Mutational analysis of a minibinder designed against flavodoxin

The target was flavodoxin from Acetobacterium.

Target sequence: MMKTAVIYATKTKHSKKLAEAIGLFLNTTAQDIAKNPALDDVDLLFIVGGIYGGASMPELLSYIKTFEAPMPKYAALVTSCASGSQRQTVVCNILEEKGVKVLDEFVCKGRILFVSATHPNAKDLKAAIDFAQKIVAGV

Starting binder sequence: QEENRMSPEMREEFLKRFEEAIEAIEKGKMTADEAYYEMYEFVGDNEAAKRLLRYIAEEIIEYARSR

The two are predicted to dock like this:
Amino acid sequence: MMKTAVIYATKTKHSKKLAEAIGLFLNTTAQDIAKNPALDDVDLLFIVGGIYGGASMPELLSYIKTFEAPMPKYAALVTSCASGSQRQTVVCNILEEKGVKVLDEFVCKGRILFVSATHPNAKDLKAAIDFAQKIVAGV
Amino acid sequence: QEENRMSPEMREEFLKRFEEAIEAIEKGKMTADEAYYEMYEFVGDNEAAKRLLRYIAEEIIEYARSR
Repeated sequence: MMKTAVIYATKTKHSKKLAEAIGLFLNTTAQDIAKNPALDDVDLLFIVGGIYGGASMPELLSYIKTFEAPMPKYAALVTSCASGSQRQTVVCNILEEKGVKVLDEFVCKGRILFVSATHPNAKDLKAAIDFAQKIVAGV
Repeated sequence: QEENRMSPEMREEFLKRFEEAIEAIEKGKMTADEAYYEMYEFVGDNEAAKRLLRYIAEEIIEYARSR
């Protein structure tokens, strides 16, 4: 059985809601990187992060730069962005440099009708859970 | 315990039924309440599935209203 963890970094509720849905689906607690969670003995790491101003949160980048052996074997990226086309490219590059294999990335477009539409709708949650299932089934 | 986690089979069925609920709402075949109750009956006593369903229930309701 692959030990799976879910972490998230967010300025809004969007990434948190995606991460919590994935965590509930996989029976693991989604962890906020602001709490500096320990990720010992993780085989598969889901990283849920938003793109803000074209970039990942600096706090997320700092967190993953501190990863030391033993590294997770695999990562999967779940990305929230307003355009629906931006990716966690810097996160991916750092992970691969550290020997973590990034399996795939799911990009979720933000639902923006002012501030009240900053969280995913039912289809977004379904798609994120579908992605999580695909990743778990492939390892 | 096992009632506190979803088996691989239950995960697949949960996703299938979640997709069917979304489609039924989109096609006007079900209200949000009807779609929720179909899933509620499916998840039964499985606590992990019940927690996930409760977590997504608001979004199912909001999705139906946004149509």

All structures and effects on binding were computed by modelling and assessing the interface, and none was measured.

The first variant combined p.Phe18Asn and p.Glu19Asp in binder helix 1 and was predicted to weaken binding. In the starting design, Phe18 lay against target Ala122 and Lys126, and Glu19 formed a salt bridge with that lysine. The variant could not be placed reliably, but its smaller side chains may have fallen short of these partners. The starting design remained the template.

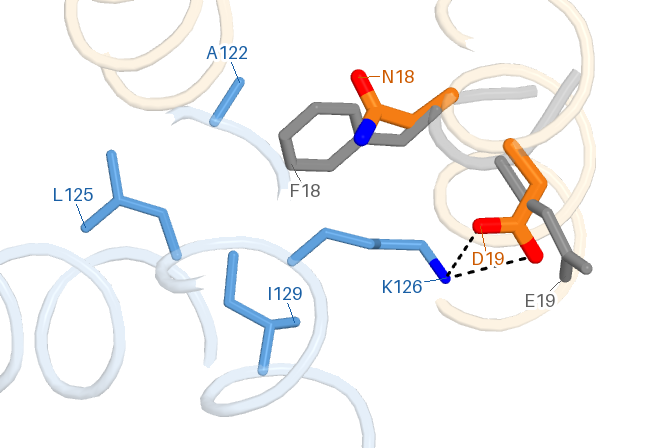
The p.Phe18Asn and p.Glu19Asp sites, with old side chains in gray, new ones in orange, and target Ala122, Leu125, Lys126 and Ile129 in blue. These views use one predicted model apiece and draw its polar contacts as dashes; a bond that most other predictions lack is treated as absent in the text.

With p.Arg11Ile and p.Leu15Lys, also in helix 1, predicted affinity decreased. Binder Arg11 had hydrogen-bonded to the backbone of target Phe25 and Leu26, while Leu15 touched target Phe25, Lys126, Ile129 and Gln133. The new contacts were uncertain, and either mutation could have been responsible: an isoleucine side chain cannot form hydrogen bonds, and lysine brought positive charge to a partly hydrophobic site beside another lysine.

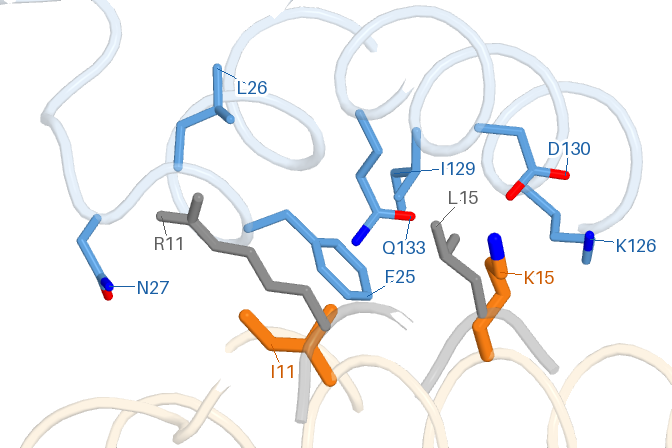
The p.Arg11Ile and p.Leu15Lys sites with target Phe25, Leu26, Lys126, Ile129 and Gln133.

The helix 1 mutation p.Glu26Val produced a predicted loss. Binder Glu26 had formed a salt bridge with target Lys123. No dependable binding geometry emerged, but the inability of valine to pair with a charge was a likely cause.

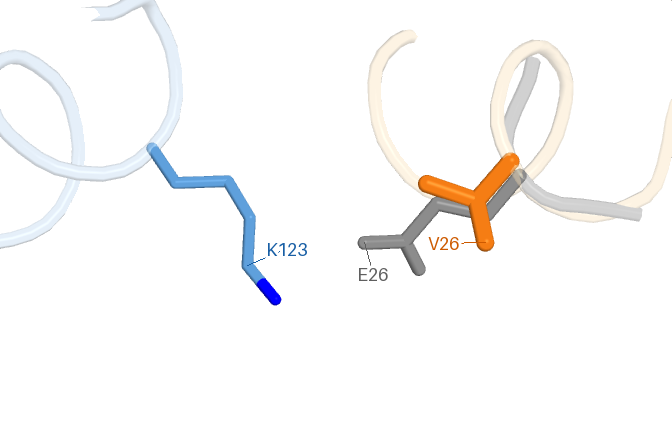
The p.Glu26Val site with target Lys123.

In helix 3, p.Ala48Asn was predicted to strengthen binding. Binder Ala48 had only grazed target Asn27, whereas the longer, polar asparagine formed a hydrogen bond with it. The backbone of binder Met6 also gained a hydrogen bond to Asn27, and binder Phe18 reached target Leu125. Better anchoring of the target loop probably explained the gain, and this variant became the template.

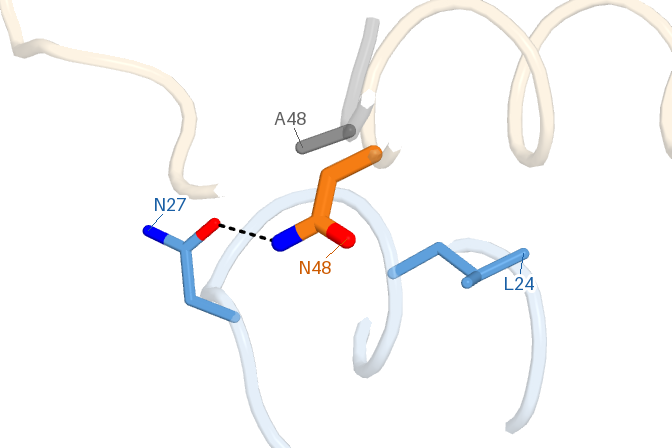
The p.Ala48Asn site with target Leu24 and Asn27.

Pairing p.Met6Phe in the N-terminal loop with p.Arg51Trp in helix 3 lowered predicted affinity. Binder Met6 had rested against target Phe25, and binder Arg51 against target Leu24. Rigid aromatic rings may have fitted less well than these flexible side chains, although the arrangement of the variant was unresolved and the two effects were not separated.

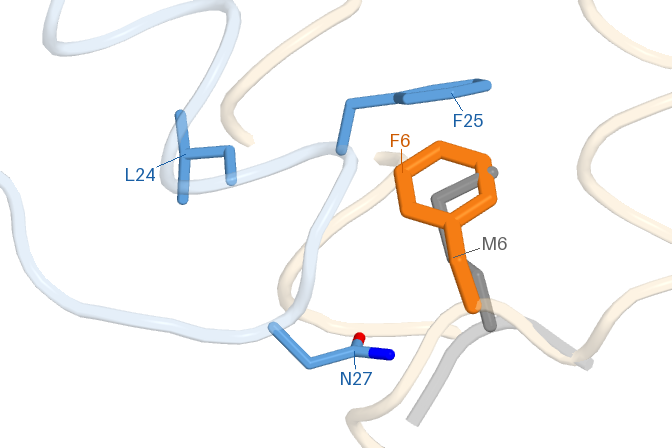
The p.Met6Phe site with target Leu24, Phe25 and Asn27.

For p.Leu52Ser in helix 3, the predicted loss was large. Binder Leu52 had covered a hydrophobic patch formed by target Ala21, Leu24 and Phe25. The modelled complex was unreliable, but a small, polar serine would be expected to leave this patch poorly filled.

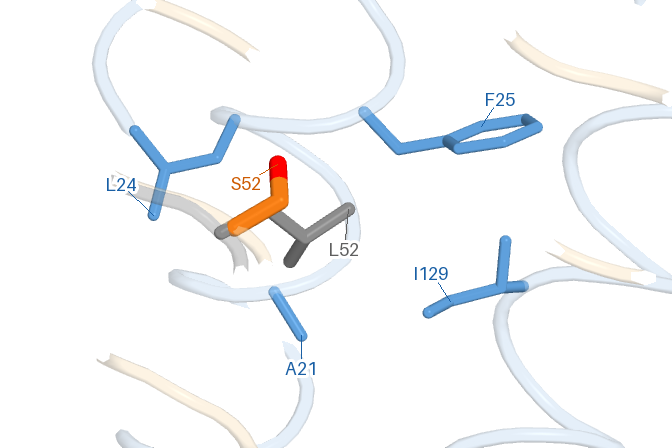
The p.Leu52Ser variant laid onto the earlier design's pose, with target Ala21, Leu24, Phe25 and Ile129.

Introducing p.Ile22Glu into helix 1 was predicted to weaken binding. Binder Ile22 had contacted target Lys123 and Lys126, and where glutamate would sit could not be established. Although the lysines offered complementary charge, the result suggested that this position was better served by nonpolar contact, perhaps with their hydrocarbon stems.

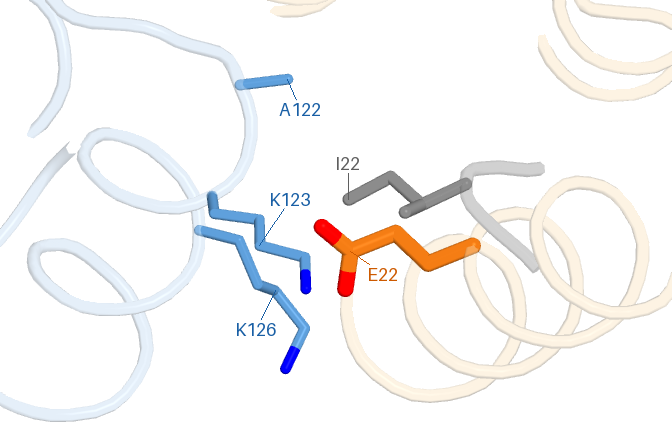
The p.Ile22Glu site with target Ala122, Lys123 and Lys126.

After p.Arg11Gln in helix 1, predicted affinity increased. Glutamine kept both the packing against target Phe25 and the hydrogen bond to its backbone, but no longer touched target Leu26. Elsewhere, binder Arg5 gained a hydrogen bond to the backbone of target Asn27, and binder Leu15 lost contact with target Asp130. A neutral amide thus appeared sufficient here, though these mixed changes did not fully explain the gain. The mutation was carried into the template.

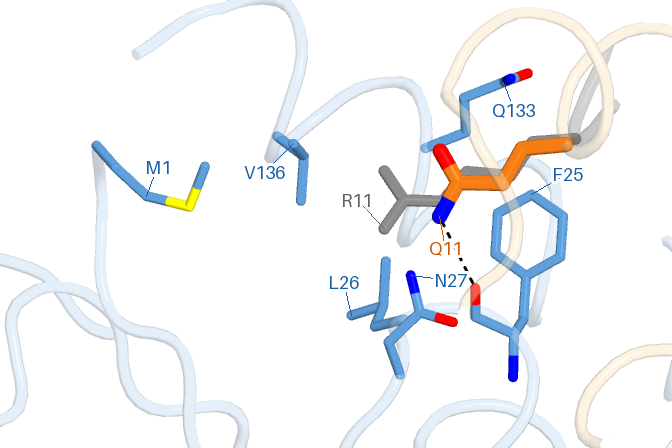
The p.Arg11Gln site with target Phe25, Leu26, Asn27 and Gln133.

Together, p.Gln11Asn and p.Glu59Gly were predicted to weaken binding greatly. Binder Glu59, in helix 3, had formed a salt bridge with target Lys17 and lain against Asn121, Ala122 and Leu125. The new contacts could not be assigned. Glycine may have removed packing and loosened the helix, or asparagine may have been too short to reach the backbone of target Phe25 as Gln11 had.

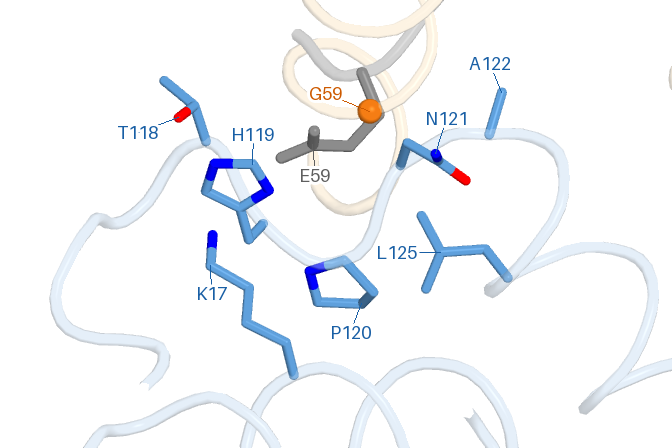
The p.Glu59Gly site with target Lys17, Asn121, Ala122 and Leu125.

The loop mutation p.Arg5Glu left predicted affinity essentially unchanged. Glutamate still touched target Asn27 but lacked arginine's hydrogen bond to its backbone, suggesting that neither this bond nor the positive charge mattered much. The template kept Arg5.

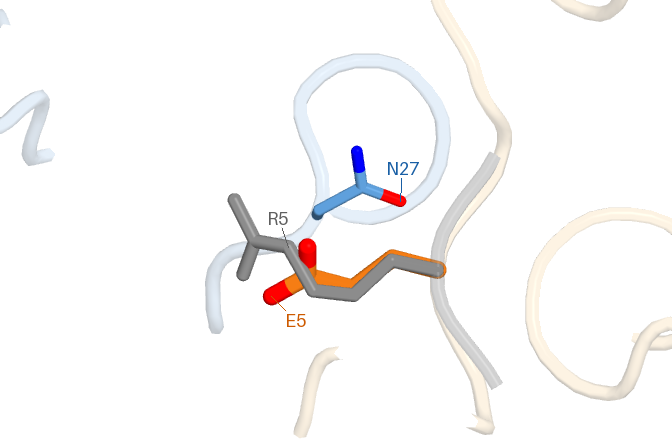
The p.Arg5Glu site with target Asn27.

A variant carrying p.Met6Asn and p.Gln11Met showed a large predicted loss. Both original binder residues had contacted target Phe25, and their replacements could not be positioned with confidence. Exchanging the polar and nonpolar roles plausibly cost hydrophobic contact at position 6, the side-chain hydrogen bond at position 11, or both.

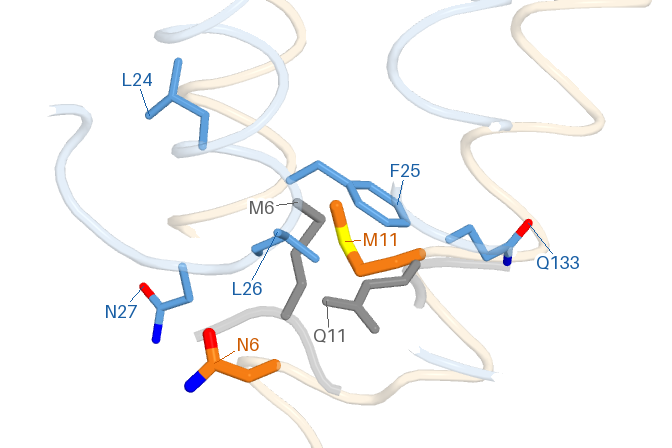
The p.Met6Asn and p.Gln11Met sites with target Leu24, Phe25, Leu26 and Asn27.

When p.Met6Thr was combined with p.Leu15Val, predicted affinity fell sharply. Binder Met6 and Leu15 had both lain against target Phe25, with Leu15 also reaching Lys126, Ile129 and Gln133. No trustworthy complex was obtained, but the shorter, beta-branched replacements may have covered this surface poorly. Valine is also less favorable than leucine in a helix.

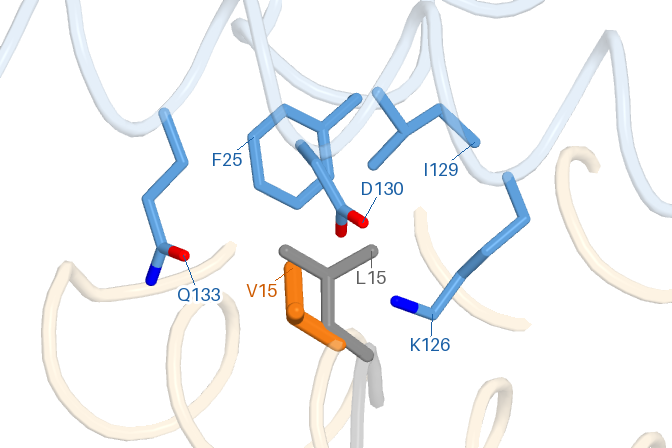
The p.Leu15Val site with target Phe25, Lys126, Ile129 and Gln133.

The mutations p.Ile22Leu and p.Glu59Pro jointly gave a predicted gain. Binder residue 22 shifted from target Lys123 and Lys126 to Ala122. Binder Pro59 kept contact with target Ala122 and Leu125 but gave up Asn121 and the Lys17 salt bridge. Binder Phe18 and Ile56 also lost contact with target Ala122 and Leu125, respectively. The contacts did not readily explain the result, especially as proline often disrupts helices, but the salt bridge appeared dispensable in this setting. Both mutations entered the template.

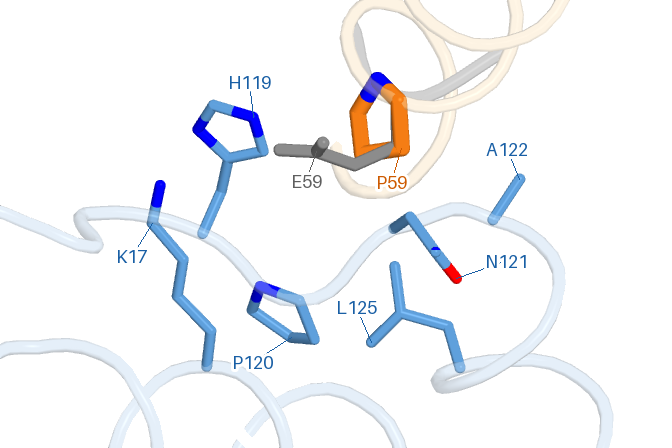
The p.Glu59Pro site with target Lys17, Asn121, Ala122 and Leu125.

Near the binder's N terminus, p.Glu3Pro had no appreciable effect on predicted binding. Consistent with this, neither glutamate nor proline made lasting contact with the target from this loop position. The mutation was not retained.

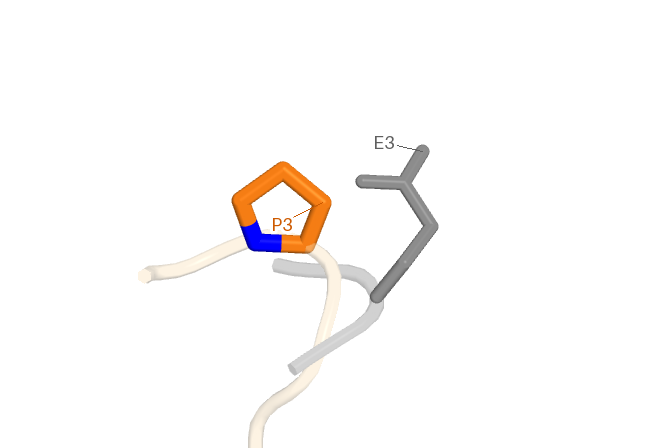
The p.Glu3Pro site, with no target residue near enough to be drawn.

Combining p.Tyr37Gln in helix 2 with p.Tyr55Leu in helix 3 was predicted to strengthen binding greatly. Binder Tyr55 had touched target Lys17 and hydrogen-bonded to Glu20, whereas leucine settled against Glu20, Ala21 and Leu125. A closer hydrophobic fit may have outweighed the lost hydrogen bond. Binder residue 37 had no persistent target contact in either form, but an indirect contribution could not be excluded. This variant became the template.

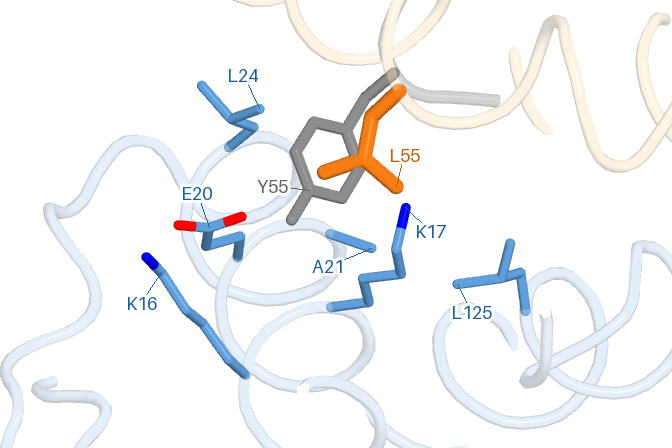
The p.Tyr55Leu site with target Lys17, Glu20, Ala21 and Leu125.

On this template, p.Arg5Glu was again predicted to be about neutral. As before, contact with target Asn27 persisted without the hydrogen bond to its backbone, and the template was left as it stood.

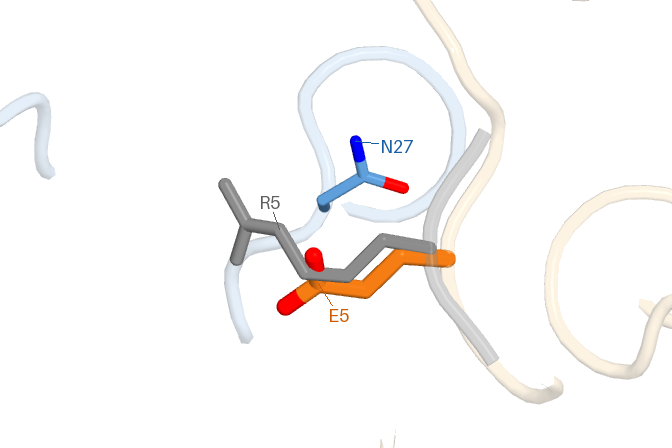
The p.Arg5Glu site beside target Asn27.

The best design overall carried p.Arg11Gln, p.Ile22Leu, p.Tyr37Gln, p.Ala48Asn, p.Tyr55Leu and p.Glu59Pro. Its interface was modelled with confidence, and its predicted gain over the starting design was large.

Final binder sequence: QEENRMSPEMQEEFLKRFEEALEAIEKGKMTADEAYQEMYEFVGDNENAKRLLRLIAEPIIEYARSR

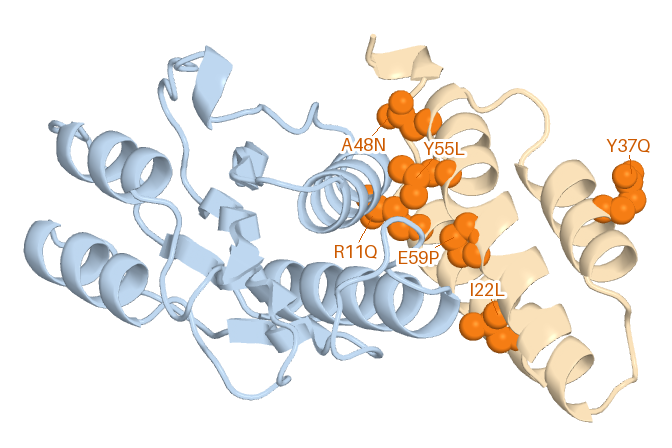
The whole final complex, with the target in pale blue, the binder in pale orange, and side chains that differ from the start as orange spheres.

Overall, the predictions favored a binder that covered target Ala21, Leu24, Phe25, Ala122, Leu125 and Ile129 with nonpolar side chains. Binder Leu52 had the clearest individual support, while the evidence for Met6, Leu15, Phe18, Leu22, Leu55 and Pro59 came from paired mutations. Beside this surface, they favored neutral amides able to reach a hydrogen-bond partner: binder Gln11 for the backbone of target Phe25, and binder Asn48 for target Asn27. Binder Glu19 retained its salt bridge with target Lys126, and glutamate was preferred to valine at binder position 26, although its salt bridge was not seen in the final interface. Binder positions 3 and 5 tolerated the mutations tried. The predictions disfavored serine at position 52 and glutamate at position 22. With less certainty about the individual mutations, they also disfavored shorter or more polar side chains at positions 6, 15 and 18, aromatic rings at 6 and 51, and glycine at 59.